# Designing a minibinder against a DoxX family protein

The target is a DoxX family protein from Pseudomonadota.

Target sequence: MFLSPTFEARLGKTGAGILRYSLVFFFLAFGLYKFTPHEAAAIAPLMAHSPVLFWAGPTLGEQGASNFIGVIEIAMGLMVATRSFAPRISALGSLGMAGALVTTLSFLFTTPGLDPQSSDAGFLLKDLTLLGAALWSAGEAFAAARVAPMQGGRFAMEAA

Starting binder: SMQDTIDLLKEIAQELADGAAELKREADENGEGDDEAIEDKIDDLTALSITLNGVAAFLQQATN

Predicted starting complex, target first:
């Protein structure tokens, strides 16, 4: 008994779709959730101790800082969602996601008192898998963008 | 409001699902049912519809 090449290709394509749209889901869902006081309060200490984000709370306020990150997350989620018609935009969004996930993972090292074996650290460590998905998504979308100009009127924004 | 956002996400998800179904119907009528590029677009519209419904459900649960 063996798997057919067609079935094996379907497994890979399905997995790729799940990875890409999981990225879209997480960034849209958590980006929109950052407009709530609950999420703003939860991320405040992580941002305060981040060398990249320490300025946001004092400058924008707790809710303002959360909203700022939320807008960025939503934008990257929307960019990746354009994969089928704007692969270059999707690739750039995926790179942005990778940068955001590196920043999130860095909280394990910059937040005082965060136990690497705690359940909170466990949630942050799962972002390592998402980082892998984001890097894969960027690579595949850049490759697709190399072919996309050959599909004609699909890039109306090139004419604009 | 967050409820308005949830309702909007569901509406967009439905429009995407309807668009995928229409594209499928047009492809079948034109003999393009085996076109990989068209099949990929149908799959992407469907997956995005499912994704937006998922985001709406997450936000609904988080705000109840």
């Amino acid at each position: 008994m063996f798997l057919s090449p067609t079935f094996e290709a379907r497994l890979g394509k399905t997995g790729a779709g799940i990875l890409r749209y999981s990225l879209v889901f997480f960034f849209l869902a958590f980006g929109l959730y950052k407009f709530t006081p609950h999420e703003a309060a939860a991320i405040a200490p992580l941002m305060a101790h981040s060398p990249v984000l320490f300025w946001a709370g004092p400058t924008l306020g707790e809710q303002g800082a959360s909203n700022f990150i939320g807008v960025i997350e939503i934008a990257m989620g929307l960019m990746v969602a354009t994969r089928s018609f704007a692969p270059r935009i999707s690739a750039l969004g995926s790179l942005g996601m990778a940068g955001a996930l590196v920043t999130t993972l860095s909280f394990l090292f910059t937040t005082p008192g965060l136990d690497p074996q705690s359940s909170d650290a466990g949630f942050l460590l799962k972002d390592l898998t998402l980082l892998g998905a984001a890097l894969w998504s960027a690579g595949e979308a850049f490759a697709a963008a190399r072919v996309a100009p050959m599909q004609g009127g699909r890039f109306a924004m090139e004419a604009a | 409001s967050m409820q308005d956002t949830i309702d909007l996400l569901k509406e967009i998800a439905q429009e995407l699902a309807d668009g995928a179904a229409e594209l499928k119907r047009e492809a079948d009528e034109n003999g393009e049912g085996d076109d990989e590029a068209i099949e990929d677009k149908i799959d992407d519209l469907t997956a995005l519809s499912i994704t937006l419904n998922g985001v709406a459900a997450f936000l609904q649960q988080a705000t109840n």

Every structure and binding outcome here is a computed prediction, not a measurement.

## 1. A47P + T51I

In the starting binder, our reference, Ala47 rests on the target's Tyr21, and Thr51 on its Val24 and Phe25. Should we expect A47P + T51I to boost binding?

No, a steep decline is predicted, with no reliable docked structure. Proline probably disrupts the binder's second helix, though isoleucine may contribute.

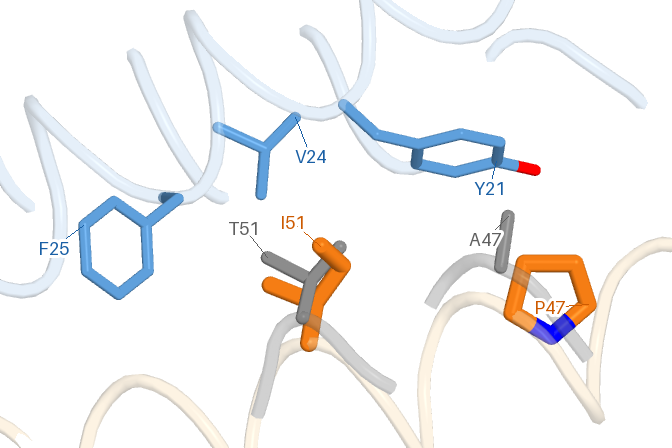
T51I and A47P beside target Tyr21, Val24 and Phe25, with old side chains gray, new ones orange and target residues blue. Each close-up shows one of several predicted models, with close polar atoms joined by dashes; the text counts only contacts that most of the models share.

## 2. T51F + A62P

Binder Thr51 meets target Val24 and Phe25, while Ala62 touches target Tyr33. Is T51F + A62P predicted to be beneficial, detrimental or neutral?

Strongly detrimental, and the binder's placement becomes uncertain. Both Thr51 replacements add bulk, suggesting limited room, but each comes with a proline that could explain the loss.

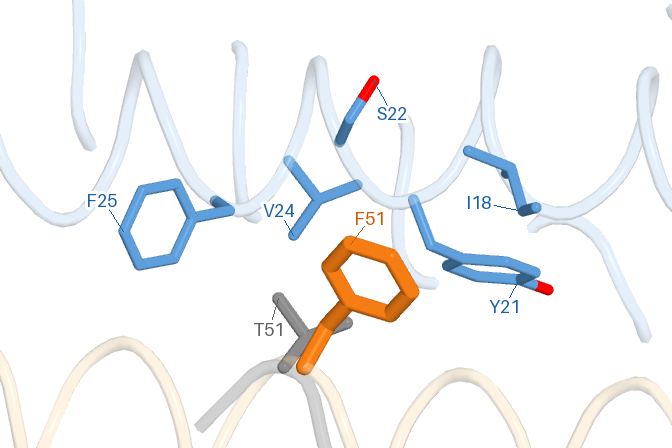
T51F with target Tyr21, Val24 and Phe25.

## 3. M2W + V55F

Binder Met2 grazes target Leu32 and Thr36, and Val55 nestles among target Phe25, Leu28 and Ala29. Which way, if any, does M2W + V55F move predicted binding?

Sharply downward, leaving no convincing complex. Phenylalanine may overfill valine's space, although tryptophan's share is unknown.

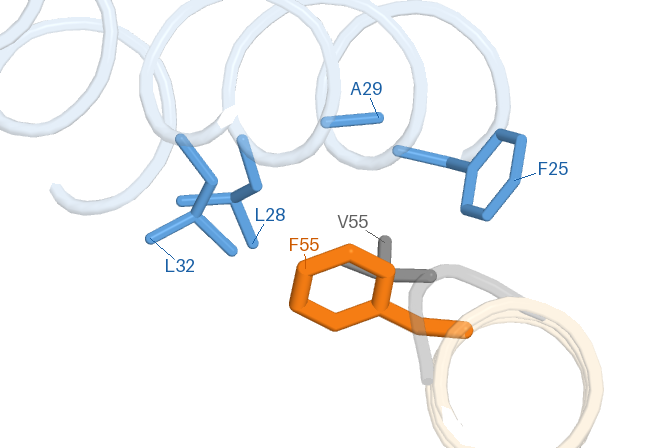
V55F with target Phe25, Leu28, Ala29 and Leu32.

## 4. D43N + D44L

Binder Asp43 only brushes target Lys13, while Asp44 lies against target Ser84. Would a colleague be right that D43N + D44L binds more poorly than the reference?

Yes, far more poorly in the prediction, which settles on no clear arrangement. Removing two negative charges may spoil the match to this polar patch.

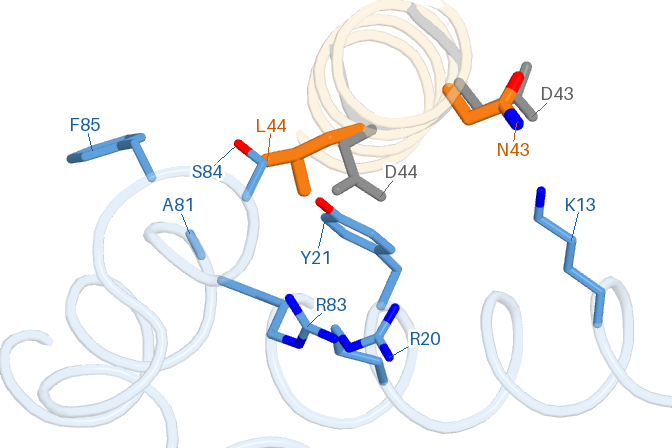
D44L and D43N laid onto the reference's pose, near target Lys13, Tyr21 and Ser84.

## 5. E15A + L48F

Binder Glu15 has no lasting target contact, and Leu48 sits against target Tyr21 and Ala81. Is a boost likely from E15A + L48F?

Yes, a boost is predicted, and this mutant becomes the reference. Phe48 keeps both contacts and adds target Val24, while Ala15 stays out of the interface. The ring plausibly fills a hydrophobic hollow better, though the replacements are not tested separately.

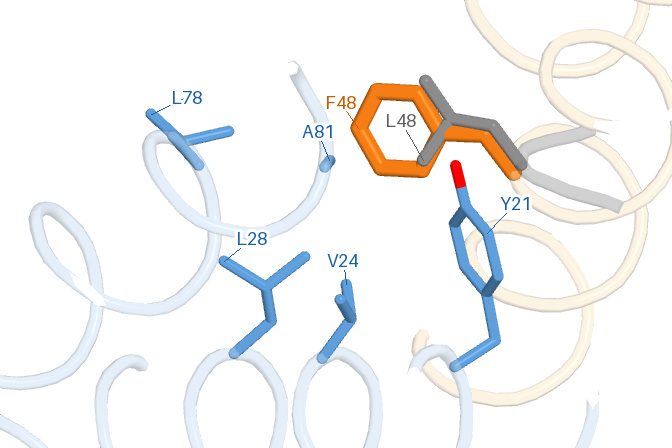
L48F with target Tyr21, Val24 and Ala81.

## 6. D40E + V55L

Binder Asp40 forms a salt bridge with target Lys13, and Val55 contacts target Phe25, Leu28 and Ala29. Does D40E + V55L help, hurt or leave modelled binding alone?

It hurts badly, and no dependable pose emerges. Each replacement keeps its chemistry but adds a carbon, so side-chain length or shape probably matters at one or both sites.

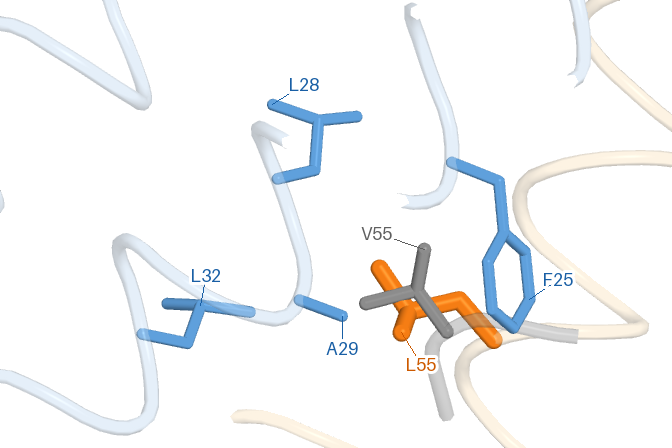
V55L with target Phe25, Leu28, Ala29 and Leu32.

## 7. G33A + Q60K

Neither Gly33, in the binder's loop, nor Gln60, in its second helix, steadily touches the target. In what direction would G33A + Q60K shift binding?

Upward, by prediction, making this the new reference. Neither new residue engages the target, but binder Thr63 now meets target Tyr33. A stiffer loop or repositioned helix end might be responsible.

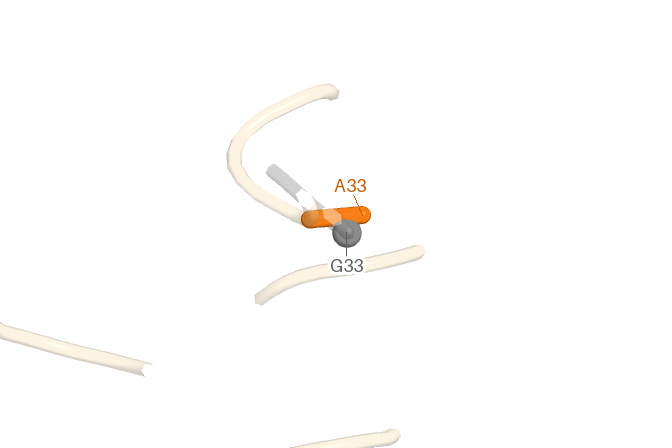
G33A, with no target residue close enough to draw.

## 8. F48W + G54R

Binder Phe48 contacts target Tyr21, Val24 and Ala81, while Gly54 skims target Phe25. Is it true that F48W + G54R binds worse than the reference?

Yes, predicted binding is much worse, with no trustworthy docking. Tryptophan may exceed the hollow that suits phenylalanine, and arginine brings bulk and charge beside a nonpolar surface.

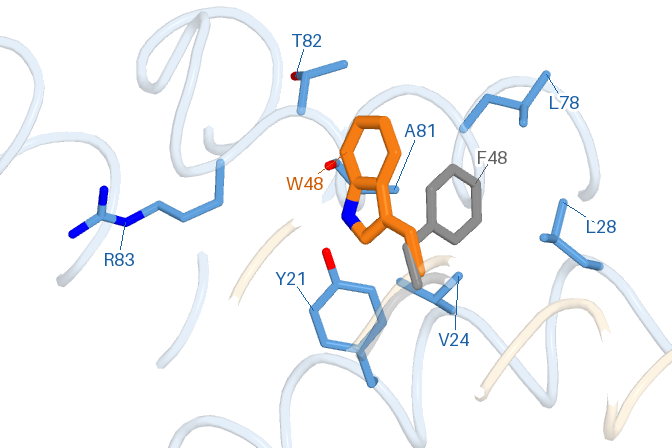
F48W laid onto the reference's pose, near target Tyr21, Val24 and Ala81.

## 9. D43Q + D44L

In the current reference, binder Asp43 forms a salt bridge with target Lys13. Asp44 lies against target Tyr21 and Ser84, with a backbone hydrogen bond to the former and a hydrogen bond to the latter. Should D43Q + D44L strengthen binding?

No, expect a large drop, with the modelled position unresolved. Glutamine cannot form a salt bridge, and leucine's side chain cannot hydrogen-bond. Either loss could matter, since D44L is never tested alone.

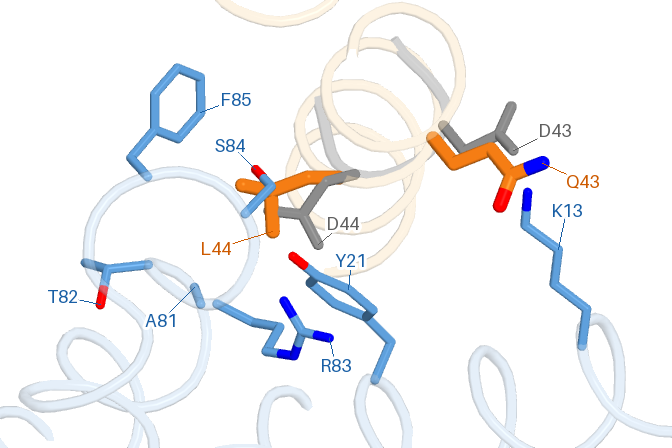
D44L and D43Q laid onto the reference's pose, near target Lys13, Tyr21 and Ser84.

## 10. D40Y + F58L

Binder Asp40 pairs with target Lys13, and Phe58 spans target Phe25, Ala29, Phe30 and Tyr33. Would D40Y + F58L be favorable, unfavorable or neutral?

Very unfavorable in the model, which cannot place the binder reliably. Tyrosine gives up the charge, and leucine probably covers less of the aromatic patch.

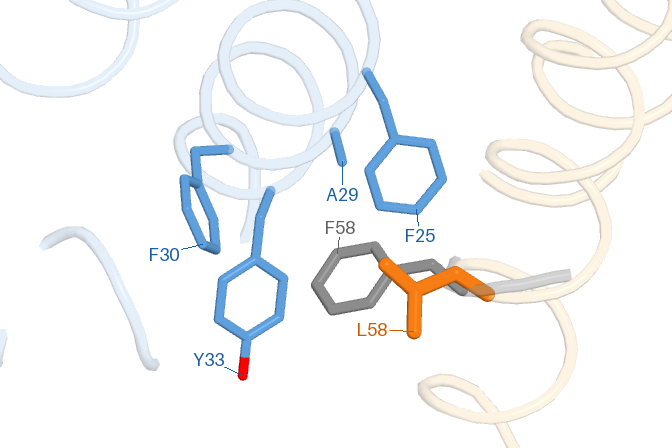
F58L with target Phe25, Ala29, Phe30 and Tyr33.

## 11. G19L + T46I

Gly19 and Thr46, one on each binder helix, lack steady target contacts. Where does G19L + T46I take predicted binding?

Upward, and this mutant takes over as the reference. Neither new side chain makes steady contact, so the explanation is probably indirect. Leucine favors helices more than glycine does, and both replacements might firm up the binder's fold.

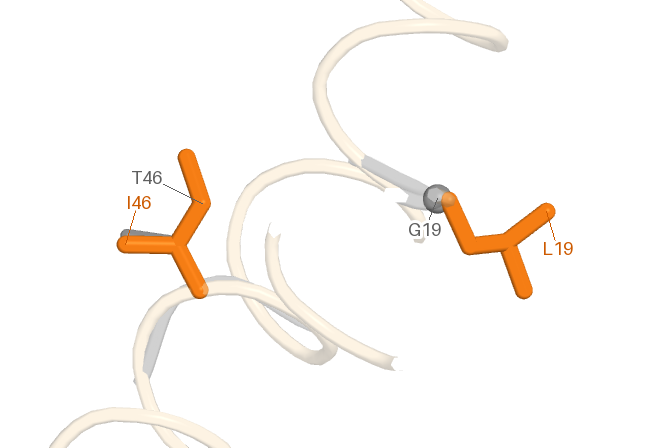
G19L and T46I, with no target residue near enough to show.

## 12. L45V + A62Q

Binder Leu45 now rests on target Phe85, and Ala62 on target Tyr33. A colleague suspects L45V + A62Q weakens binding; do the predictions agree?

Yes, it fares worse. Val45 loses Phe85, as does binder Lys41. Gln62 still touches Tyr33, but binder Thr63 no longer does, and a new Asp44 hydrogen bond to target Tyr21 does not compensate. Valine may fit poorly, while glutamine may crowd its neighbor.

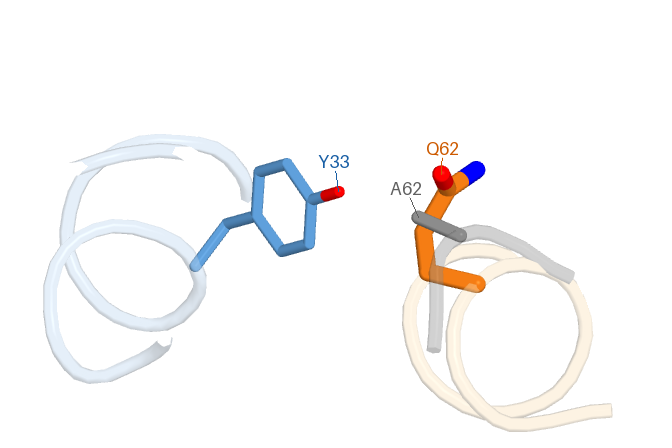
A62Q with target Tyr33.

## 13. F48L + T63F

Binder Phe48 touches target Tyr21, Val24 and Ala81, and Thr63 touches target Tyr33. Can we expect a gain from F48L + T63F?

No, a large decline is predicted. Leu48 loses Val24, and Phe63 finds no stable partner. This mirrors the earlier gain with Phe48, though either lost contact could contribute.

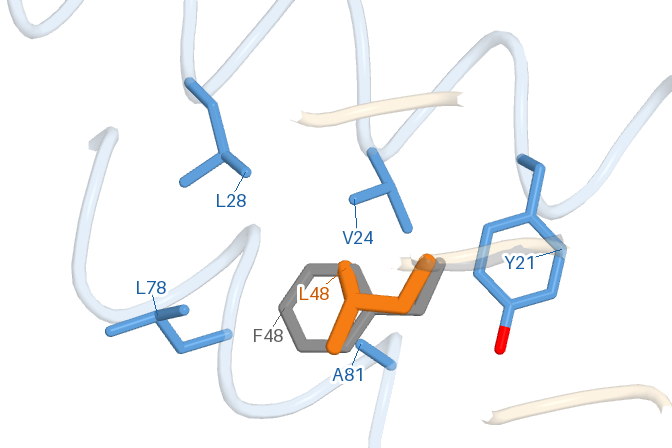
F48L with target Tyr21, Val24 and Ala81.

## 14. F58Y + L59E

Binder Phe58 here covers target Phe25, Ala29 and Phe30, while Leu59 meets target Leu32 and Tyr33. Is F58Y + L59E helpful, harmful or neutral?

Severely harmful to computed binding. Tyr58 keeps its contacts, but Glu59 retains only Leu32, and binder Ala62 and Thr63 also lose Tyr33. Charge on this hydrophobic surface probably loosens the helix end, although tyrosine's hydroxyl may cost something too.

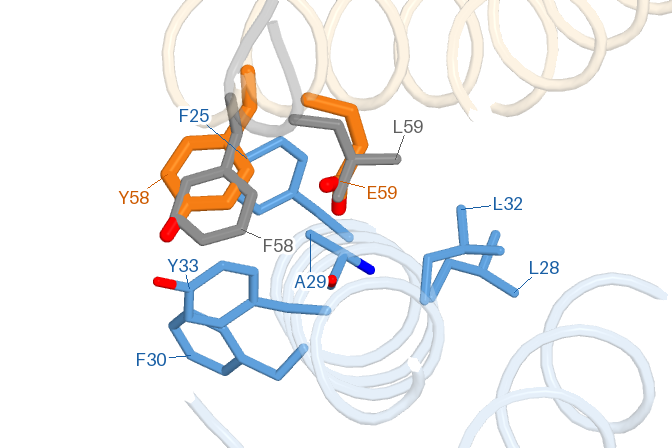
F58Y and L59E with target Phe25, Ala29, Phe30, Leu32 and Tyr33.

## 15. L9K + A62M

Binder Leu9 leans on target Leu32, and Ala62 on target Tyr33. Does L9K + A62M move binding up, down or nowhere?

Far down, in the prediction. Lys9 only grazes Leu32, and Met62 keeps Tyr33 while binder Thr63 loses it, despite Phe48 gaining target Leu28. Lysine likely matches leucine's fit poorly, and methionine may crowd the helix end as glutamine seems to.

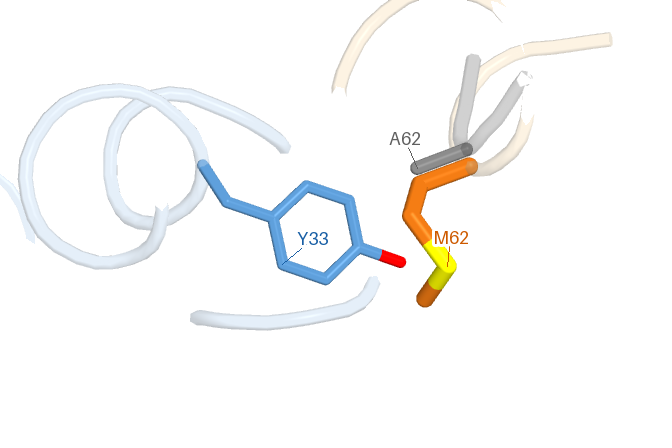
A62M with target Tyr33.

## 16. L9I + A47G

Binder Leu9 contacts target Leu32, and Ala47 contacts target Tyr21. Is a colleague correct to expect weaker binding from L9I + A47G?

Yes, predicted binding falls. Both new residues hardly reach their partners, while binder Thr5 loses Leu32 and Asp44 stops packing against Tyr21. Leucine's shape seems to matter, and glycine removes a useful methyl group and may loosen the helix.

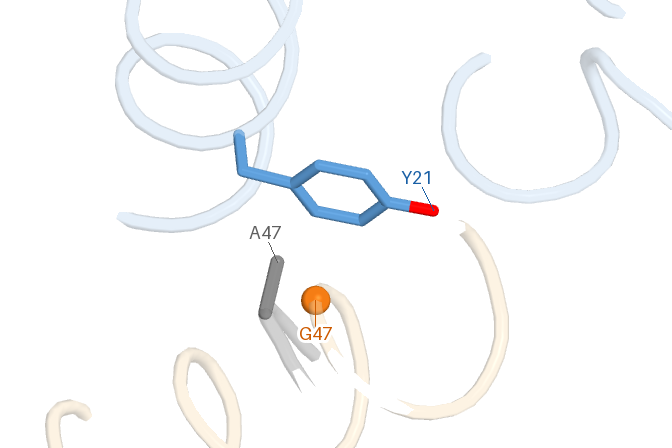
A47G with target Tyr21.

## 17. G54Y + V55L

Binder Gly54 scarcely reaches target Phe25, while Val55 fits against target Phe25, Leu28 and Ala29. Should we anticipate tighter binding from G54Y + V55L?

No, it is modelled as far weaker. Tyr54 engages Phe25 and Leu55 keeps valine's partners, but binder Thr51 loses target Val24, and Phe58 loses target Ala29 and Phe30. The extra bulk probably props the helix away.

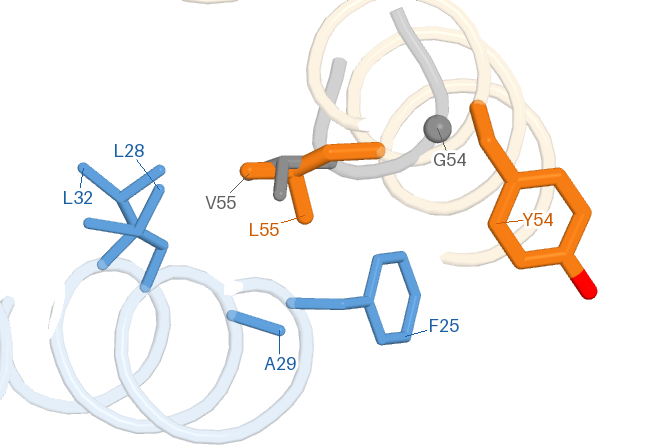
V55L and G54Y with target Phe25, Leu28, Ala29 and Leu32.

## 18. T5V + L45Y

Binder Thr5 touches target Leu32, and Leu45 touches target Phe85. Is T5V + L45Y an improvement, a setback or neither?

A predicted setback. Val5 keeps Leu32, but Tyr45 and binder Lys41 lose Phe85. Binder Asp44 swaps a hydrogen bond to target Ser84's backbone for one to target Tyr21, which Thr51 now also touches. With both valine and tyrosine losing Phe85, position 45 seems to suit leucine's shape.

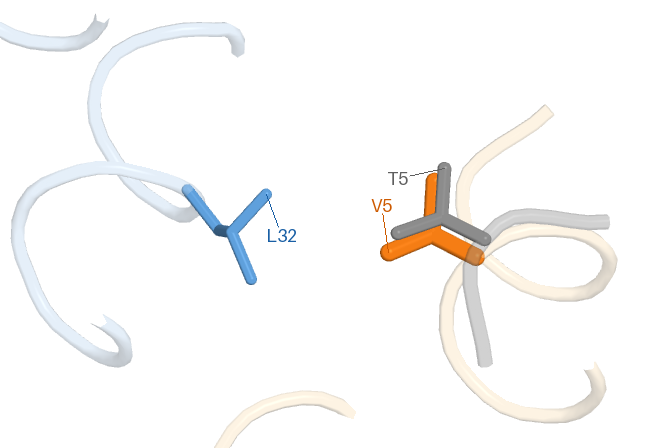
T5V with target Leu32.

## What this target wants

The best design is mutant 11, carrying E15A + G19L + G33A + T46I + L48F + Q60K. It is predicted to bind far better than the start, with a confidently modelled interface.

Final binder: SMQDTIDLLKEIAQALADLAAELKREADENGEADDEAIEDKIDDLIAFSITLNGVAAFLKQATN

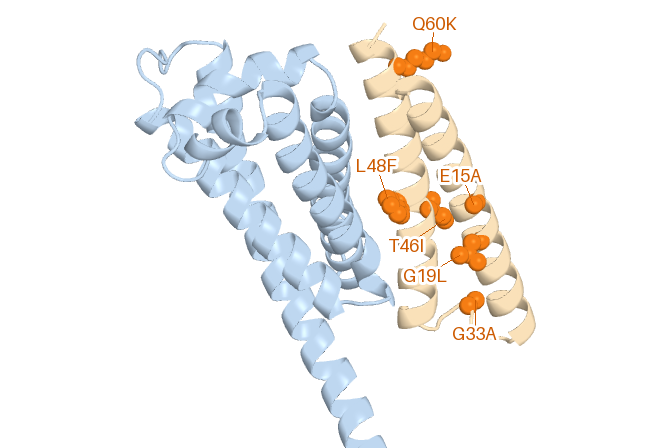
The final complex, with the target pale blue, the binder pale orange and side chains that differ from the start as orange spheres.

The predictions favor a closely fitted, mostly hydrophobic face on the binder's second helix. Phe48 sits against target Tyr21, Val24 and Ala81, and Phe58 against target Phe25, Ala29 and Phe30. Compact Ala47, Thr51, Gly54 and Val55 let the helix lie close, while Leu59, Ala62 and Thr63 gather around target Tyr33. At the edges, binder Thr5 and Leu9 cover target Leu32, and Lys41 and Leu45 meet target Phe85.

They also favor keeping the binder's acidic cluster, with Asp40 pairing with target Lys13, Asp43 nearby and Asp44 hydrogen-bonding to target Ser84. Helix-friendly replacements away from the interface look worth exploring.

Because replacements come in pairs, individual preferences remain inferences. Still, the predictions argue against helical prolines, charges on the hydrophobic face, neutralizing the aspartates, and extra bulk at binder positions 51, 54, 55 and 62.